# Reshaping a minibinder against a DUF2188 domain

Our target is a DUF2188 domain-containing protein from Pseudonocardiaceae.

Target sequence: MPTRHVRPDDSDRGGWVVATSRDSDSVESHATTQGEAVERARRALLDQGGGPLLVHGTDGNVREERSVG

Starting minibinder: MSKKLEKKLFREFQDVSGEVDQLMKKFEIGKATKETRKRLLKLIKEAKKLKKKLAGASPARRKFVKDVFKEVSDFYKEYLAQ

Structure prediction before any mutation:
């Protein structure tokens, strides 16, 4: 059951990471914009038959949840 | 500025930039409303204030802010300057 998270990169680099969980070692990629990170997460979910996409703010709270596929 | 304040301001900027990006997407796909435009312009003003406050931030954080504003500037010229 695949899930993708789009969450802020808390380092000085900033931007957004695509991850498979909330854990720090689940990061698959980094993008400067949230929009690019969301598109990468969408494509990854579609390639795996769909699933939930969760977008987080810097406080860790889910700001948006959508079902892909 | 203190490292604690810098981190707080940078997190605020990241949150604002995320919402800015979501709203810009609505214009690109033709789903923007009057409320979308009003909210986006307000957030761009907020982001400008944060950019000024982050002028003393680390080089990496300043680069992120610059990159965000390059995208916002290109968008503004295409969709908002009428």
């Amino acid at each position: 059951m695949p899930t993708r998270h789009v969450r802020p990169d808390d380092s000085d680099r900033g931007g957004w990471v695509v991850a498979t969980s909330r854990d720090s070692d689940s990061v698959e990629s980094h993008a400067t914009t949230q929009g690019e990170a969301v598109e990468r997460a969408r494509r990854a979910l579609l390639d795996q038959g769909g699933g939930p996409l969760l977008v987080h703010g810097t406080d860790g709270n889910v700001r948006e949840e959508r079902s892909v596929g | 500025m203190s490292k604690k304040l810098e981190k707080k301001l940078f997190r605020e900027f990241q949150d604002v930039s995320g919402e800015v990006d979501q709203l810009m997407k609505k214009f690109e796909i033709g789903k923007a409303t009057k409320e979308t435009r009003k909210r986006l312009l307000k957030l761009i003003k907020e982001a400008k204030k944060l950019k000024k406050k982050l002028a003393g931030a680390s080089p990496a954080r300043r680069k992120f802010v610059k990159d965000v504003f390059k995208e916002v500037s290109d968008f503004y010229k295409e969709y908002l300057a009428q």

Every structure and outcome here is a computed prediction, and none has been tested at the bench.

## Round 1

We begin with two replacements in the binder's third helix, Arg61 to Ala and Phe64 to Tyr. Predicted affinity falls far below that of the starting design, which remains our baseline.

Arg61 lies against the target's Asp12 and forms a salt bridge with it, a charge pairing that alanine cannot make. Phe64 covers the target's Gly14, Gly15 and Thr32. We might suspect the missing arginine, but the variant cannot be placed reliably, so its contacts are unknown.

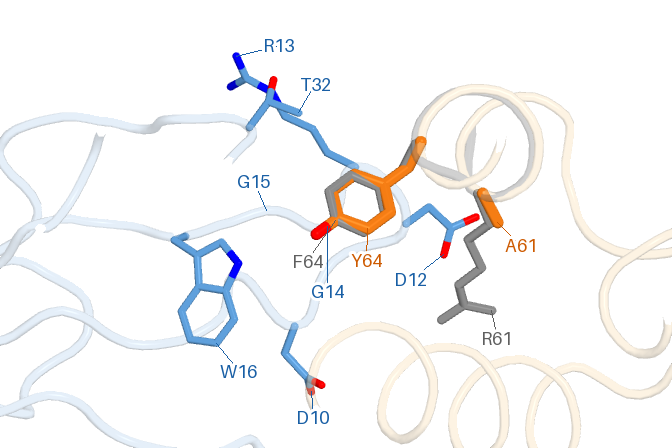
Arg61 to Ala and Phe64 to Tyr, overlaid on the earlier pose, with old side chains gray, new ones orange and target residues, including Asp12, Gly14 and Thr32, blue. Here and below, any dashes link polar atoms that lie close in one sampled model; the text counts only contacts that most of the models share.

## Round 2

In the first helix, we change Phe10 to Met and Val20 to Ile. The design ranks about the same, and the baseline stays.

Phe10 rests on the target's Gly14, whereas methionine only grazes it. The binder's Gln14 now settles against that glycine, perhaps compensating. Neither side chain at position 20 holds a contact with the target.

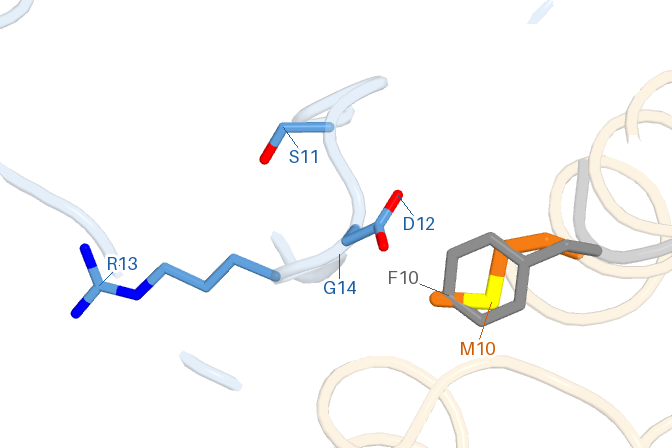
Phe10 to Met, beside target residues Ser11 through Gly14.

## Round 3

Next come Lys25 to Tyr and Glu71 to Val. The modelled interaction gets stronger, and both enter the baseline.

Glu71, in the third helix, hardly reaches the target's Thr33, but valine packs against it. A small nonpolar group suits threonine's methyl, making this the likelier source of the gain, though we cannot separate the replacements. Position 25 merely trades a faint contact with the target's Glu39 for one with its Arg66.

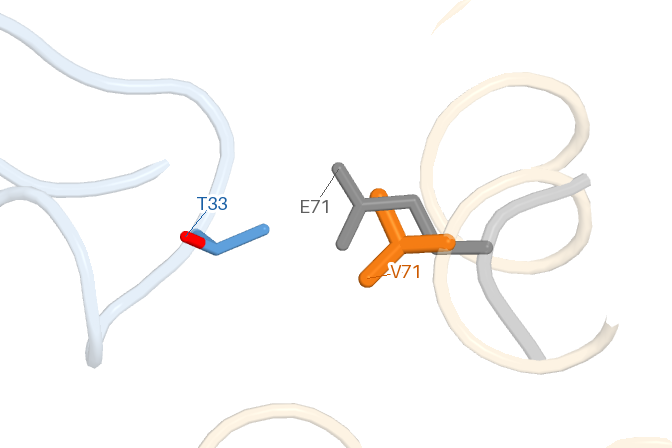
Glu71 to Val, next to the target's Thr33.

## Round 4

Now take Gln14 to Glu with Ala60 to Ile. This pair is predicted to weaken binding greatly, so we drop it.

Gln14 hydrogen-bonds to the target's backbone at Asp9 and Gly15. Its amide can both donate and accept, while charged glutamate only accepts and would sit near an acidic loop. Isoleucine might also crowd the target's Asp12, where Ala60 fits. Without a trustworthy pose, both ideas remain guesses.

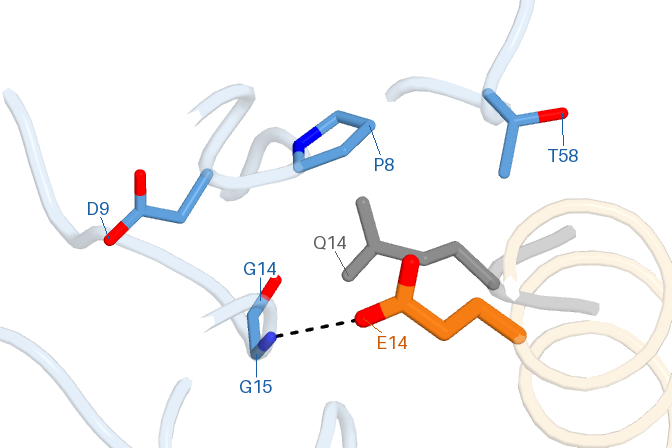
Gln14 to Glu, among target residues Pro8, Asp9, Gly14, Gly15 and Thr58.

## Round 5

Phe64 to Tyr returns, this time with Asp67 to Glu. Predicted affinity rises, and we carry both forward.

Tyrosine keeps the ring against the target's Gly14, Gly15 and Thr32, and adds a hydrogen bond to the Thr32 backbone. Glycines leave the main chain exposed, which plausibly suits a flat ring with a polar tip. Position 67 only brushes Thr32, before and after. In hindsight, Arg61 to Ala looks the likelier culprit in round 1.

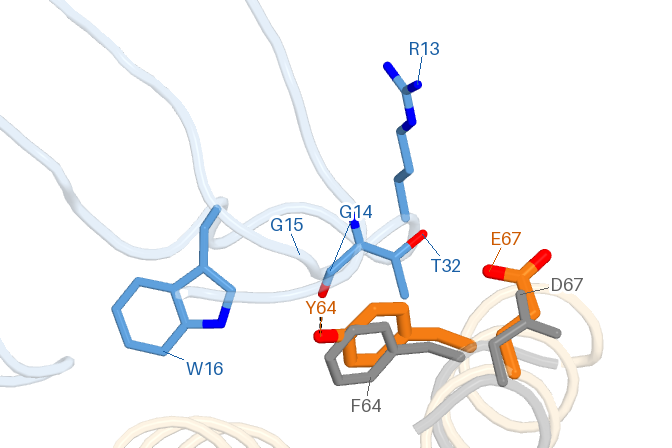
Phe64 to Tyr and Asp67 to Glu, near target residues Gly14, Gly15 and Thr32.

## Round 6

What about Arg11 to Lys, in the first helix, with Tyr64 to Phe? The modelled interface deteriorates sharply, and we keep neither.

Lysine still leans on the target's Thr58 but lacks arginine's salt bridge to its Asp10, and the binder's Lys7 loses its bridge there too. Phenylalanine preserves the ring packing without the bond to the target's Thr32. Several polar links vanish together, so we cannot blame just one.

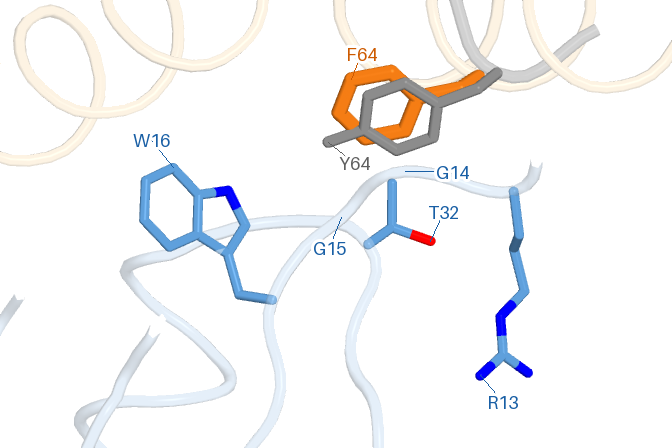
Tyr64 to Phe, with target residues Arg13 through Trp16 and Thr32.

## Round 7

Here we pair Arg11 to Thr with Gln22 to Tyr. The variant ranks far worse, leaving the baseline in place.

Threonine stays against the target's Thr58, but both salt bridges to its Asp10 disappear again. Further along the first helix, Gln22 hydrogen-bonds to the target's Gln34, whereas tyrosine finds no lasting partner. Either replacement could account for the drop.

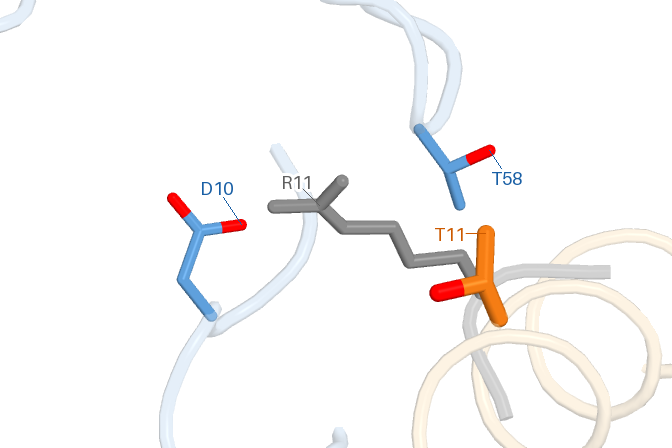
Arg11 to Thr, with the target's Asp10 and Thr58.

## Round 8

Back in the third helix, we try Ala60 to Arg and Arg61 to Lys. Predicted affinity hardly moves, and neither is adopted.

Lysine preserves both the packing and the salt bridge with the target's Asp12. Arg60 keeps alanine's contact with Asp12 and extends to the target's Arg13, bringing two positive charges together. Extra packing and repulsion may cancel.

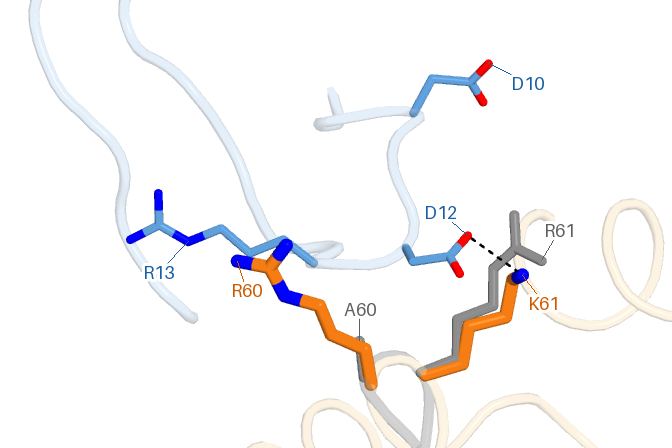
Ala60 to Arg and Arg61 to Lys, near target residues Asp10, Asp12 and Arg13.

## Round 9

The replacements are Asp15 to Thr and Arg61 to Glu. The modelled interaction gets much weaker, so the baseline stands.

Asp15, in the first helix, sits against the target's Thr58 and hydrogen-bonds to its side chain and backbone. Threonine may not manage both bonds, while Glu61 would face the target's negatively charged Asp12. The variant's placement is too uncertain to confirm either explanation.

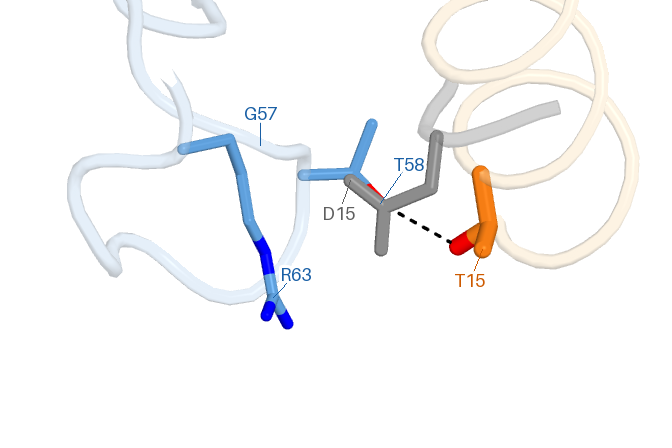
Asp15 to Thr, near target residues Gly57, Thr58 and Arg63.

## Round 10

We turn to Phe10 to Gln and Tyr25 to Glu. The modelled interface improves, giving us a new baseline.

Glutamine exchanges ring packing on the target's Gly14 for a hydrogen bond to its Ser11 backbone. Glu25 forms a salt bridge with the target's Arg66, where tyrosine had no stable hold. Both seem suited to this polar surface, and either may contribute.

Elsewhere, the binder's Asp21 gains contact with the target's Gly35, and Tyr64 with the target's Arg13. Meanwhile, the binder's Lys7 and Gln22 let go of the target's Asp10 and Gln34, respectively.

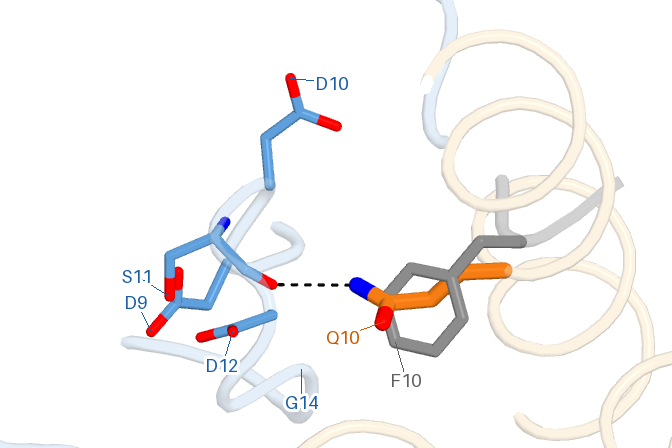
Phe10 to Gln, beside target residues Asp9 through Asp12 and Gly14.

## Round 11

Consider Arg11 to Ala with Glu67 to His. The ranking is essentially unchanged, and so we keep the baseline.

Alanine touches the target's Thr58 but gives up the bridge to its Asp10. Glu67 by now hydrogen-bonds to the target's Thr32, and histidine keeps that bond while adding packing. Either this offsets the loss, or the bridge matters less than rounds 6 and 7 might suggest.

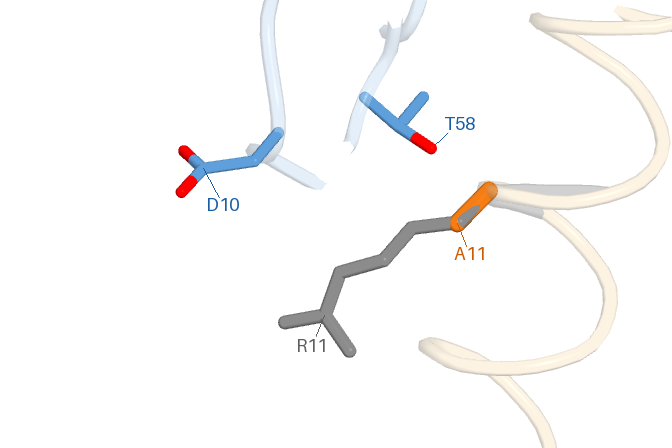
Arg11 to Ala, with the target's Asp10 and Thr58.

## Round 12

We shorten two side chains, Asp21 to Ser and Glu67 to Asp. The modelled interaction holds about level, and neither is retained.

Asp21, in the first helix, bonds to the target's backbone at Gln34 and Gly35. Serine keeps the Gly35 bond and still rests on Gln34, while Asp67 loses the bond to the target's Thr32. The binder's Gln22 regains its bond to Gln34, which may restore the balance.

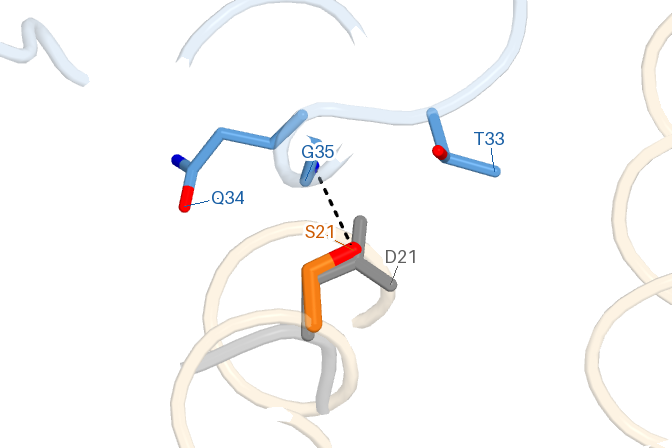
Asp21 to Ser, beside target residues Thr33, Gln34 and Gly35.

## Round 13

Next we have Gln14 to Tyr and Glu25 to Asp. Predicted affinity falls steeply, and we set them aside.

Tyrosine keeps the backbone bonds to the target's Asp9 and Gly15 and packs widely, including on its Pro8, Trp16 and Thr58. But the binder's Arg11 loses its contacts, and Asp15 loses its bond to the Thr58 backbone, suggesting that the ring displaces its neighbours. The shorter Asp25 also misses the target's Arg66, so the cause may be shared.

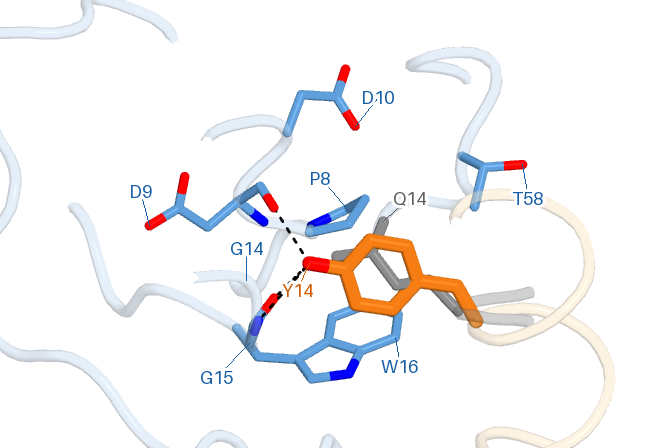
Gln14 to Tyr, among target residues including Pro8, Asp9, Gly15, Trp16 and Thr58.

## Round 14

This round combines Asp15 to Thr with Glu25 to Asp. The design ranks far below the baseline and is discarded.

Threonine retains a hydrogen bond to the side chain of the target's Thr58, but loses the backbone bond and the packing. Asp25 again fails to bridge to the target's Arg66. Having the same charge is apparently not enough for that contact when the side chain is one carbon shorter.

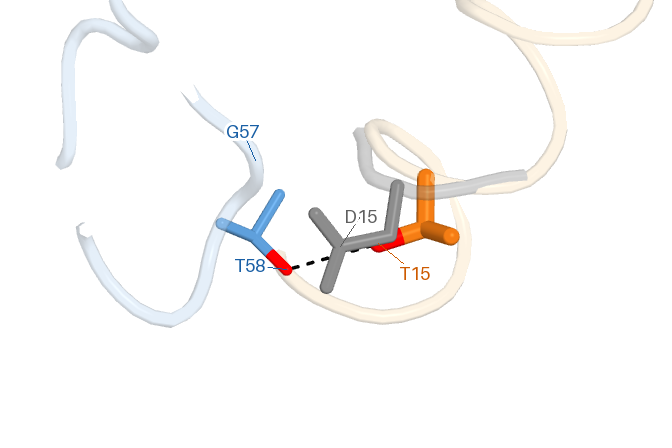
Asp15 to Thr, beside the target's Gly57 and Thr58.

## Round 15

Now we test Arg61 to Lys with Val68 to Leu. Together they are predicted to weaken binding, so the baseline holds.

In this baseline, Arg61 lies against the target's Asp12, with a hydrogen bond between their backbones. Lysine swaps that bond for a salt bridge. Leu68 only skims the target's Thr32 and Thr33, and the binder's Asp21 loses packing on the target's Gly35. Since lysine seemed tolerated in round 8, these contacts offer no clear explanation.

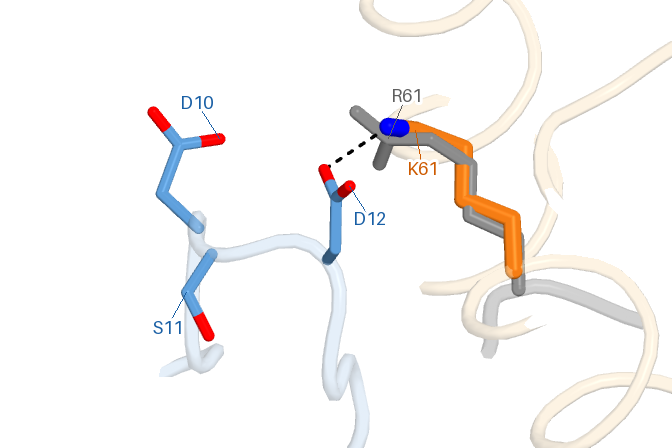
Arg61 to Lys, near target residues Asp10, Ser11 and Asp12.

## Round 16

We move to Asp21 to Thr and Arg61 to Ser. The modelled interface deteriorates severely, and both are rejected.

Thr21 keeps the bond to the target's Gly35, loses the one to Gln34 and shifts onto Thr33. Ser61 scarcely reaches the target's Asp12. New polar contacts from the binder's Lys7 and Gln22 do not make up the difference. Because position 21 appeared to tolerate serine, suspicion falls mainly on position 61.

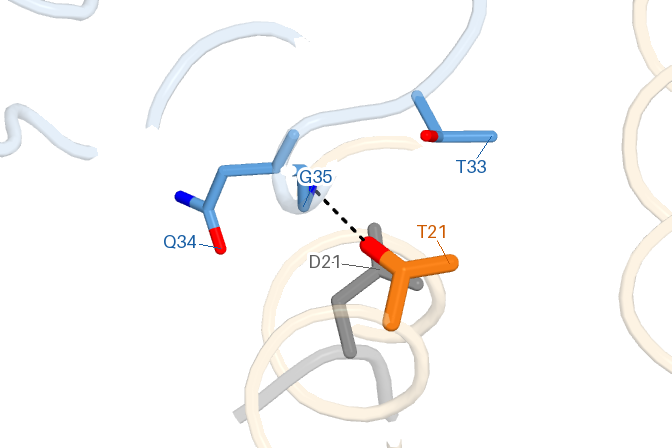
Asp21 to Thr, beside target residues Thr33, Gln34 and Gly35.

## Round 17

Here the replacements are Asp21 to Glu and Tyr64 to Asn. Predicted affinity stays much the same, and the baseline remains.

Glutamate preserves the backbone bonds to the target's Gln34 and Gly35. Asparagine sheds much of the ring's packing, but still touches the target's Gly14 and bonds to its Thr32 backbone, a bond Tyr64 no longer shows in this baseline. A polar contact may therefore stand in for some packing, unless Glu21 is masking a cost.

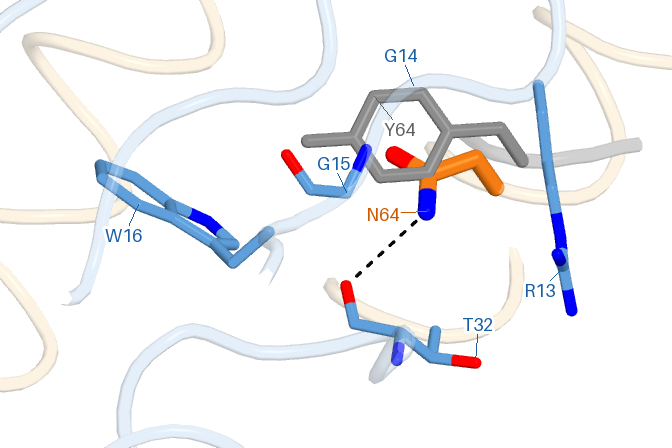
Tyr64 to Asn, with target residues Arg13 through Trp16 and Thr32.

## What this target wants from a binder

The best design comes from round 10 and ranks far better than the start. It carries Phe10 to Gln, Lys25 to Glu, Phe64 to Tyr, Asp67 to Glu and Glu71 to Val.

Final sequence: MSKKLEKKLQREFQDVSGEVDQLMEKFEIGKATKETRKRLLKLIKEAKKLKKKLAGASPARRKYVKEVFKVVSDFYKEYLAQ

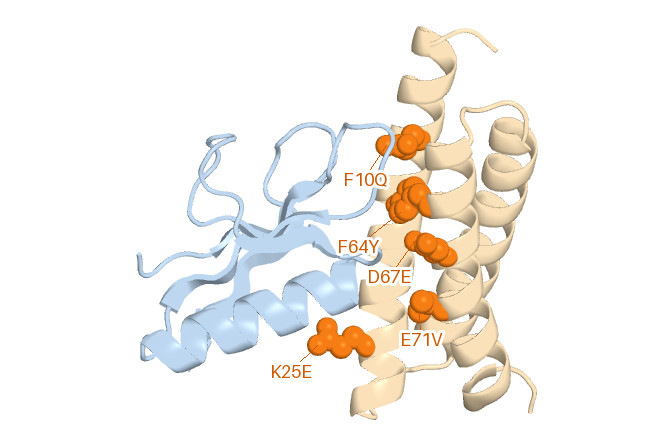
The whole final complex, with the target pale blue, the binder pale orange and side chains that differ from the start as orange spheres.

Every round changes two residues, so our lessons about single positions are inferences. Along the binder's first helix, the predictions favor polar side chains that reach exposed target backbone: Gln10 for the target's Ser11, Gln14 for its Asp9 and Gly15, Asp15 for its Thr58, and Asp21 for its Gln34 and Gly35. Serine or glutamate also seems acceptable at 21. At 25, they favor an acid long enough to meet the target's Arg66.

Along the third helix, they favor a long, positive side chain at 61, preferably arginine, against the target's Asp12. They also favor a residue at 64 that can both pack and hydrogen-bond near the target's Gly14 and Thr32, and valine at 71 against its Thr33. Position 67 looks permissive, and the evidence for Arg11 is mixed.

The predictions argue against a small or acidic residue at binder position 61, a charge or bulky ring at 14, threonine at 15 and a shortened acid at 25. Overall, they favor polar groups with the reach to meet this target's loops, without added bulk that disturbs their neighbours.